# A nanobody on the helical face of an acylphosphatase

The surface this nanobody covers is mostly helix, a mix of greasy and charged side chains with a little loop and strand at its edges. It belongs to acylphosphatase from Pygmaiobacter massiliensis.

Target sequence: MRKIERRELILEGSVQGVGLRWFAKTTAERIGLTGWVENQENGTVTIEVQGPCGQIDLFCEILQAGRAFISVEQMQQRKLPLEKETQFIIR

Starting nanobody: QVQLQESGGGLVQPGGSLRLSCAASGSISRLLYLGWYRQAPGKQRELVAAIIGGEELIYADSVKGRFTISRDNAKNTVYLQMNSLKPEDTAVYYCTAFIREYDERYWGQGTQVTVSS

Predicted starting complex, target first:
């Protein structure tokens, strides 16, 4: 059963200046999710991501697995209202 | 709905090789995510290697250059070639798949790999 959700993700760790925003965009596009990713002044990265909840879970798992130089040490999640959108963008 | 069955595990000396296979009970051509995870006693299950969207390969840093993930769509099988095995690779290895149309993750039963003198 597919349940469409929108979630805010707040990522902490080695997450800025290491290619994470591009990694998130590419991964979201391969899975088929919409939303955006943005660096924050406090050193965190914020993502809003929308799609089927299982696919969002997969997206989160891939980001938490990381890759060279990217290390997600903490990820906080909360549910958001749905929005109309067709892309995943870097902001 | 989809069953995954691993095979090819066993006991091997350090420096040896093993090839794991994972047979699926359905077509794997439309799978969003195919991969191998492992779990050692007392540790959390961790990613080893995966194929995303049939195209992008991901490897854990600890196995990069030693392990190769691949698949054969005609046989509905995903493989993990493990070379230069180390005692630290000892774990139960699990095959996993994500089916887009069900929005669900599926796991195999696991196969034991033991690297020891």
């Amino acid at each position: 059963m597919r349940k469409i959700e929108r979630r805010e993700l707040i990522l902490e760790g080695s997450v800025q200046g290491v290619g994470l925003r591009w990694f998130a965009k590419t991964t979201a596009e391969r899975i088929g999710l919409t939303g955006w990713v943005e660096n924050q002044e406090n050193g965190t990265v914020t993502i809003e991501v929308q799609g089927p909840c299982g696919q969002i879970d997969l997206f989160c798992e891939i980001l938490q697995a990381g890759r060279a130089f990217i290390s997600v040490e903490q990820m906080q999640q909360r549910k958001l209202p749905l929005e109309k959108e067709t892309q995943f963008i870097i902001r | 709905q989809v069953q995954l069955q691993e095979s090819g595990g066993g006991l091997v000396q350090p420096g040896g090789s093993l090839r794991l296979s994972c047979a699926a009970s359905g077509s794997i051509s439309r799978l969003l995510y195919l991969g191998w995870y492992r779990q050692a006693p007392g540790k959390q299950r961790e990613l080893v290697a995966a194929i995303i969207g049939g195209e992008e390969l991901i490897y854990a840093d600890s196995v990069k250059g030693r392990f190769t993930i691949s698949r054969d769509n005609a046989k509905n099988t995903v493989y993990l070639q493990m070379n230069s095995l180390k005692p630290e690779d000892t774990a139960v290895y699990y095959c996993t798949a994500f089916i887009r149309e069900y929005d669900e993750r599926y796991w195999g039963q696991g196969t034991q790999v033991t690297v020891s003198s």

Residues are numbered sequentially along each chain, without an antibody scheme. Nothing here is measured: the structures are computer models, and each effect comes from comparing how the modelled interfaces are rated. Every variant is made from, and judged against, the best design so far, called the reference. Swaps always name binder residues.

## The loops over the helices

What happens when L32I in CDR1 is paired with I52V in CDR2?

Prediction: Computed binding hardly moves, and the starting design remains the reference. Binder L32 rests against target I31, Q55 and L58, whereas isoleucine reaches only I31. Valine at 52 keeps isoleucine's contacts with target R30 and I62. Both side chains stay hydrophobic, which may be all these sites ask.

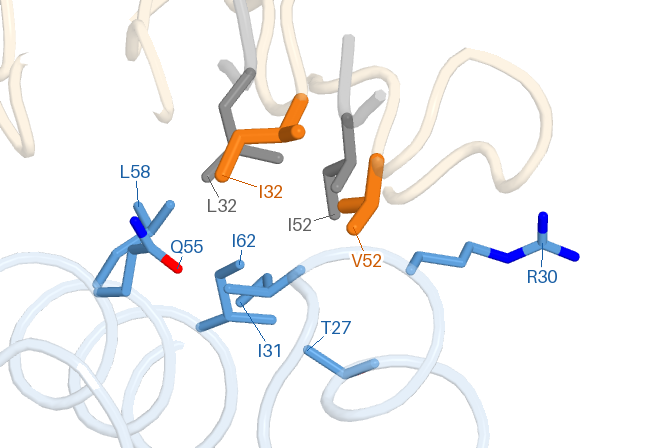
L32I and I52V near target R30, I31, Q55, L58 and I62, with old side chains gray, new ones orange and target residues blue. Only one of the repeated predictions is pictured each time, with dashes for its possible hydrogen bonds; some don't hold up in repeat predictions, and the text doesn't count them.

How do Y33I in CDR1 and F98L in CDR3 fare together?

Prediction: The pair is predicted to destabilize the complex and is dropped. Binder Y33 covers target L58 and I62, and F98 covers target G54, Q55 and L58; each replacement touches only L58. Binder R100 and D103 also lose hydrogen bonds to the target backbone. Broad rings probably fill this surface better than smaller aliphatic groups, though neither swap is tested alone.

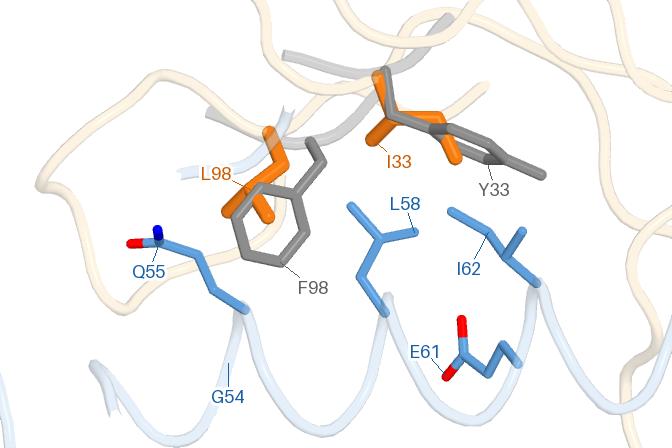
Y33I and F98L beside target G54, Q55, L58 and I62.

What does E104A do in CDR3?

Prediction: The calculation is essentially indifferent, so the reference stands. Neither glutamate nor alanine keeps up a contact with the target, and the lost charge apparently has no part in the interface.

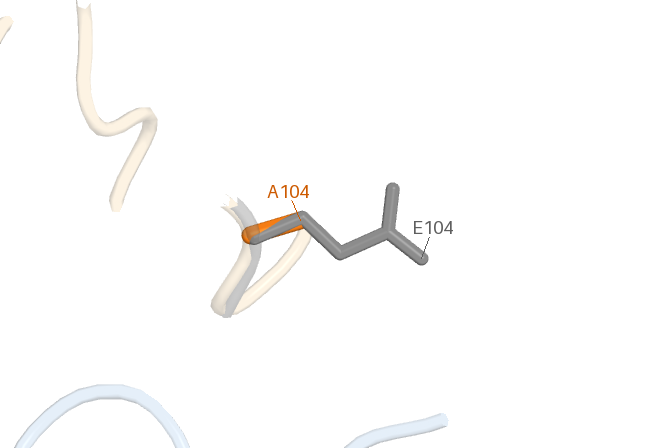
E104A, with no target residue near enough to draw.

## CDR2 and its partners

What follows from I52P?

Prediction: This variant is expected to be a weaker binder and is set aside. Proline still meets target I62 but leaves target R30. Binder E56 also stops packing against R30, and binder Y37 against target E61. Since valine is tolerated here, proline's shape and constrained backbone are likelier causes than reduced size alone.

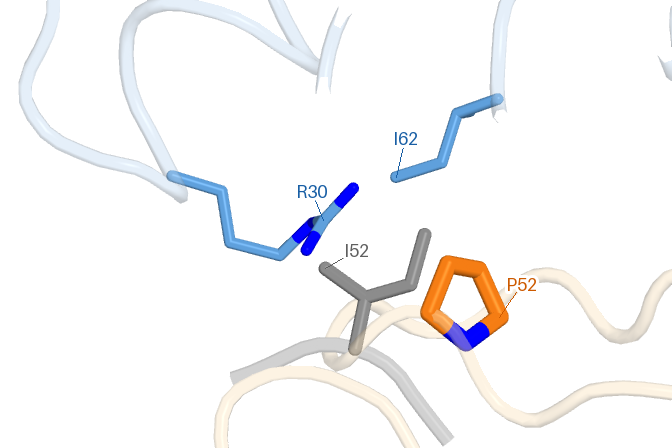
I52P with target R30 and I62.

And I58R, further along CDR2?

Prediction: The swap is disfavored by the calculation and is not kept. Binder I58 only grazes target I62. Arginine reaches target F23, but it brings a positive charge close to target R67, while binder I52 and Y37 lose packing against target R30 and E61, respectively. Repulsion plausibly outweighs the new contact.

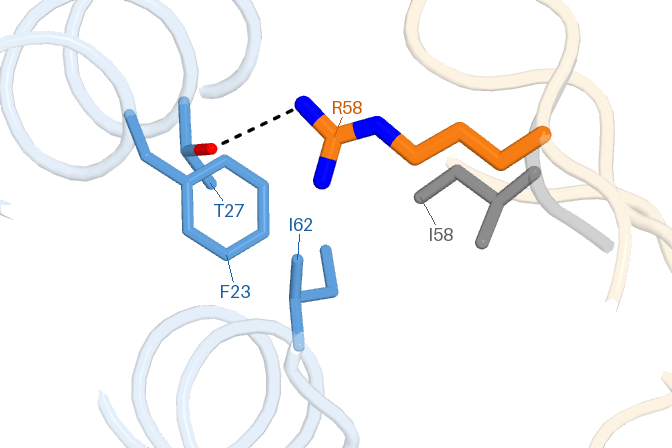
I58R among target F23, T27 and I62.

What about I58K together with E101D and R105G in CDR3?

Prediction: Computed binding goes down sharply, and the reference is unchanged. The model cannot place this variant reliably, so its contacts are unknown. In the reference, binder I58 and E101 merely brush target I62 and R2, while binder R105 forms a salt bridge with target E61. Glycine cannot make that bridge, and lysine could meet the same repulsion as arginine at 58. Either might contribute.

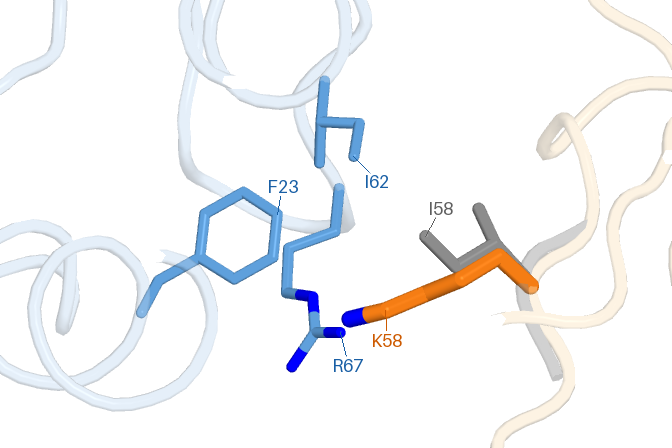
I58K, laid onto the reference pose, near target F23, I62 and R67.

How does the interface respond to S29G in CDR1 with E55D and I58L in CDR2?

Prediction: The trio is predicted to stabilize the complex and becomes the reference. Binder E55 only skims target R30, but the shorter aspartate forms a salt bridge with it. Leucine at 58 trades slight contact with target I62 for packing against target R67, without adding positive charge. Position 29 has no lasting contact before or after.

There are apparent costs: binder L32 loses packing on target I31 and L58, and binder R100 gives up its hydrogen bond to the backbone of target I31 and sits near the like charge of target R2. The new CDR2 contacts may outweigh these, but the credit belongs to the set.

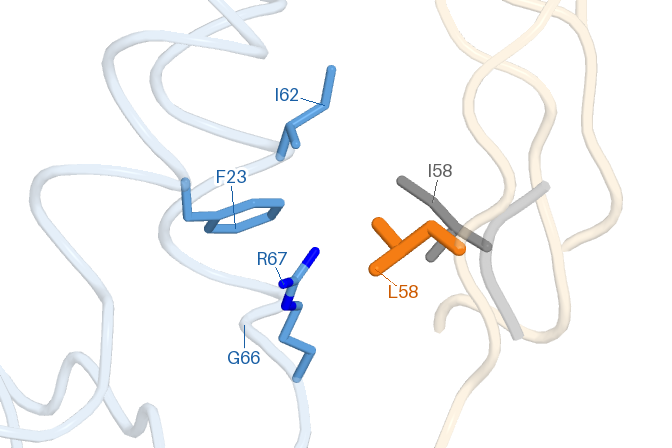
I58L with target F23, I62, G66 and R67.

What does I52V do on its own in this background?

Prediction: Computed binding stays about level, and the swap is not adopted. Valine touches target R30 and I62 just as isoleucine does, although binder L58 slips off target R67. The extra carbon of isoleucine seems dispensable.

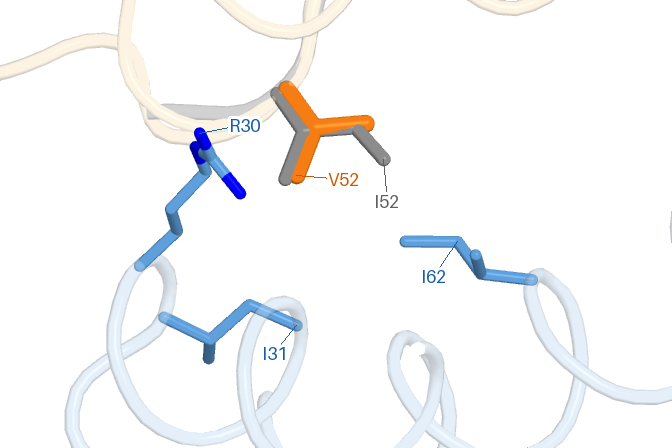
I52V beside target R30, I31 and I62.

## Charged and polar positions

What comes of combining Y33R, D55S and R105L, one in each CDR?

Prediction: The combination is computed to be highly unfavorable and is discarded. No trustworthy pose emerges. The swaps remove binder D55's salt bridge to target R30 and binder R105's to target E61, and put a charge where tyrosine covered hydrophobic target L58 and I62. Each is a reasonable suspect, and this variant cannot separate them.

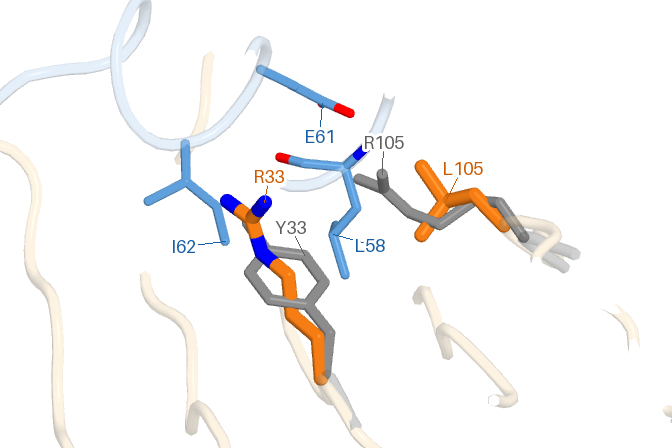
Y33R and R105L, laid onto the reference pose, near target L58, E61 and I62.

How does D103I in CDR3 fare?

Prediction: A much weaker binder is expected, so aspartate stays. Binder D103 nestles against target R2, P52 and G54 and hydrogen-bonds to the backbone of G54 and Q55. Isoleucine keeps contact with R2 and G54 but makes none of those bonds. Binder R100 is no longer near target R2, yet that is evidently no compensation. Backbone NH groups at the start of a helix often welcome a carboxylate, which is probably the role of D103.

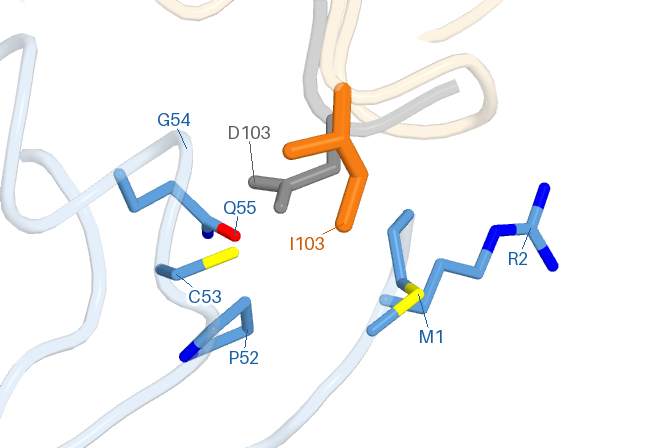
D103I at target R2, P52, G54 and Q55.

What about E56L in CDR2?

Prediction: Computed binding goes up, and this variant takes over as the reference. Binder E56 forms a salt bridge with target R67; leucine gives that up and lies against target R30. Arginine has a hydrocarbon stem as well as a charged tip. An exposed salt bridge competes with water, so covering that stem may be worth more here.

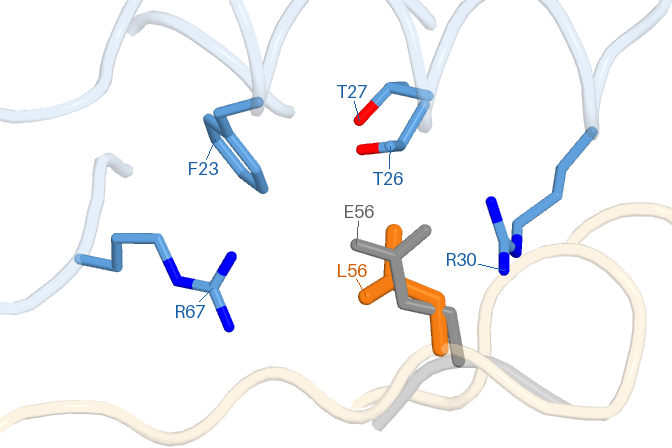
E56L among target F23, T26, R30 and R67.

## CDR1 and the neighboring loops

What happens with L32V in CDR1 and G53Q in CDR2?

Prediction: The calculation disfavors the pair, and neither is carried forward. Binder L32 touches target I31 and Q55, but the shorter valine holds no contact. Position 53 goes from scarcely meeting target R30 to hydrogen-bonding with it through the binder's backbone. Lost packing at 32, or lost glycine flexibility at 53, could outweigh that bond.

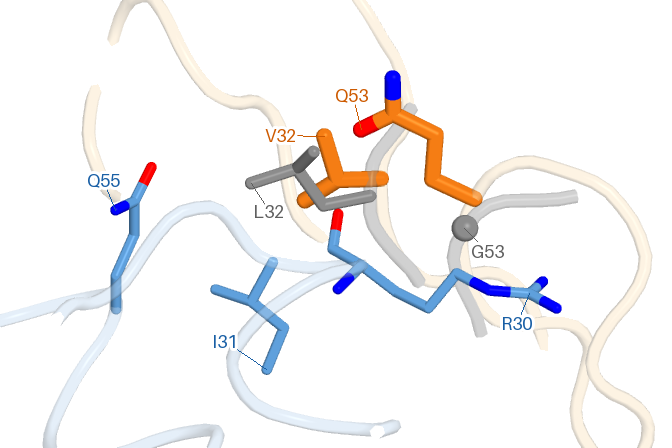
L32V and G53Q near target R30, I31 and Q55.

And if L31I in CDR1 accompanies I52V?

Prediction: This variant is expected to be a stronger binder, and both swaps enter the reference. Binder position 31 has no persistent target contact with either side chain, and position 52 rests on target I62 with both. The contacts do not explain the gain. I52V made little difference earlier, which hints at an indirect effect of L31I, but that swap is never tested alone.

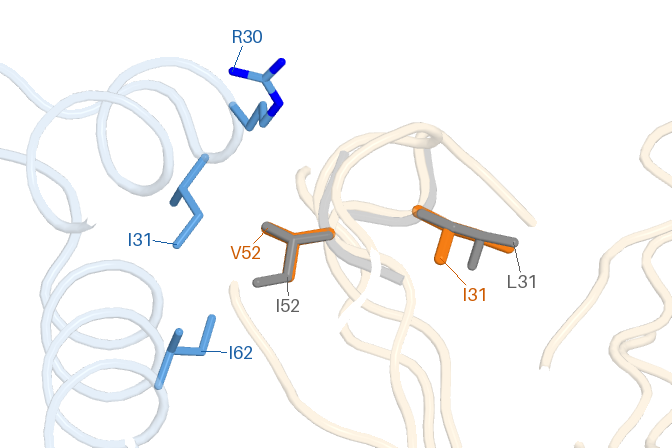
L31I and I52V, shown with target R30, I31 and I62.

What is the effect of L34A in CDR1?

Prediction: The complex is predicted to be about as stable as before, and leucine is retained. Neither side chain engages the target. This says little about whether the nanobody itself folds equally well.

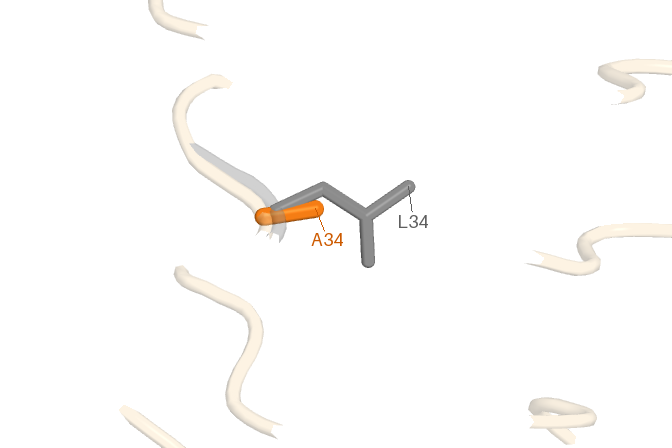
L34A, with no target residue within drawing range.

## CDR3 and CDR1

How does D103I behave in the current reference?

Prediction: It is again strongly disfavored by the calculation and is left out. This time isoleucine preserves all of aspartate's packing, against target R2, P52 and G54, while the hydrogen bonds to the backbone of target G54 and Q55 disappear. That strengthens the inference that this site needs aspartate's polar chemistry, and that filling the space is not enough.

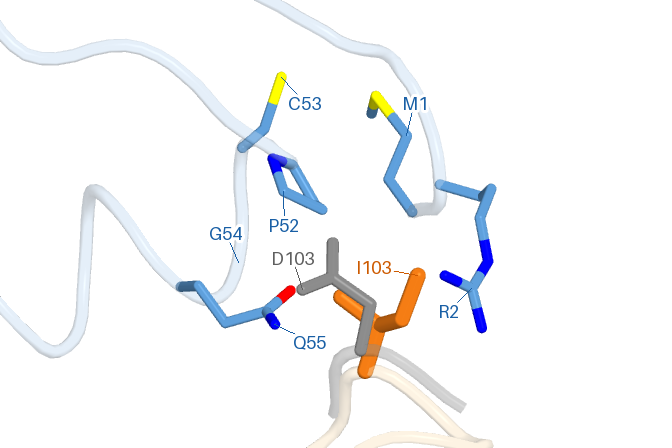
D103I beside target R2, P52, G54 and Q55.

What do Y33D and R105I do together?

Prediction: They are predicted to destabilize the complex greatly, and the reference holds. The model settles on no dependable pose. Aspartate replaces the ring that covered target L58 and I62, and isoleucine cannot pair with target E61 as binder R105 does. Every variant lacking R105 fares very badly, but each carries other swaps, so its individual importance remains an inference.

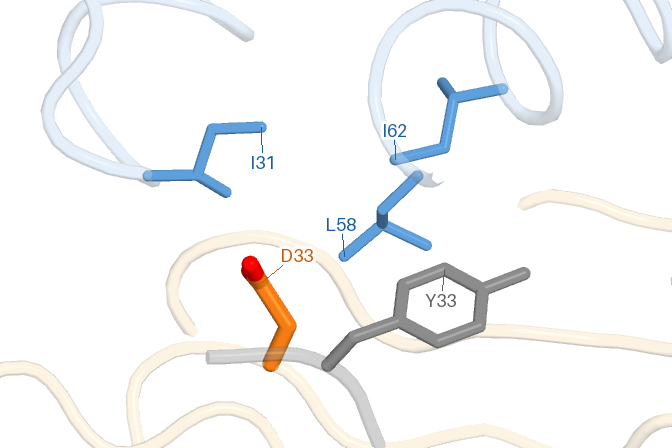
Y33D near target I31, L58 and I62.

What does R30T do in the binder's CDR1?

Prediction: Computed binding is much the same, and the swap is not taken up. Neither arginine nor threonine stays in touch with the target, so the interface seems insensitive to this charge.

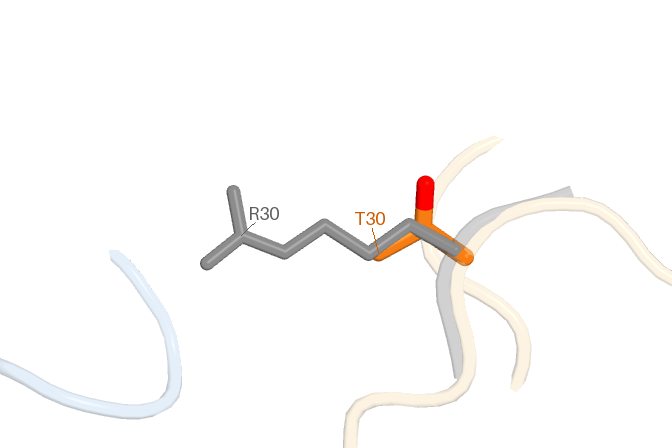
Binder R30T, with no target residue close enough to show.

## What the target asks of a binder

The best design overall carries S29G, L31I, I52V, E55D, E56L and I58L. It is expected to be a much stronger binder than the start, and its interface is modelled with confidence.

Final nanobody: QVQLQESGGGLVQPGGSLRLSCAASGSIGRILYLGWYRQAPGKQRELVAAIVGGDLLLYADSVKGRFTISRDNAKNTVYLQMNSLKPEDTAVYYCTAFIREYDERYWGQGTQVTVSS

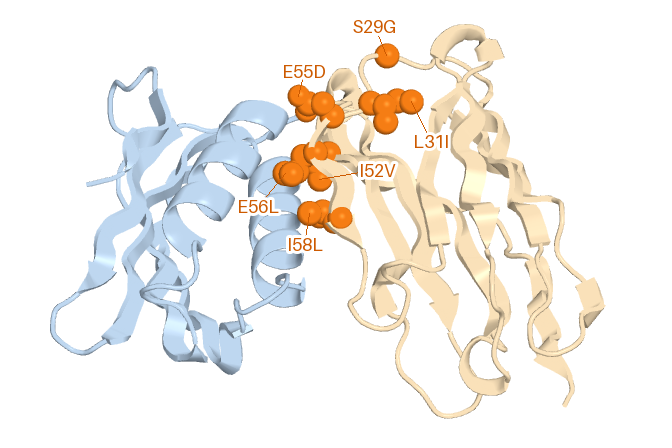
The whole final complex, with the target pale blue, the binder pale orange and side chains that differ from the start as orange spheres.

The predictions favor aromatic cover for the middle of this surface: binder Y33 over target L58 and I62, and binder F98 over target G54, Q55 and L58. Aliphatic side chains flank them, with binder L32 against target Q55 and valine or isoleucine at 52 against target I62.

The clearest preference is for aspartate at binder 103, hydrogen-bonded to the backbone of target G54 and Q55. Target E61 takes a hydrogen bond from the binder's framework Y37 and a salt bridge from binder R105, both worth preserving on the modelled evidence.

Around target R30, the calculation favors a mix of charge and grease. Binder D55 supplies the salt bridge, binder L56 lies against target T26 and R30, and binder L58 ends up against target F23. Of these, only leucine at 56 is shown to help by itself.

The predictions argue against isoleucine at binder 103, proline at 52 and a positive charge at 58. With less certainty, because the swaps come in groups, they also discourage shrinking the aromatic pair, charging position 33, removing R105, or pairing valine at 32 with glutamine at 53. Binder positions 30, 34 and 104 make no lasting target contact, and the swaps tried there leave computed binding about where it was.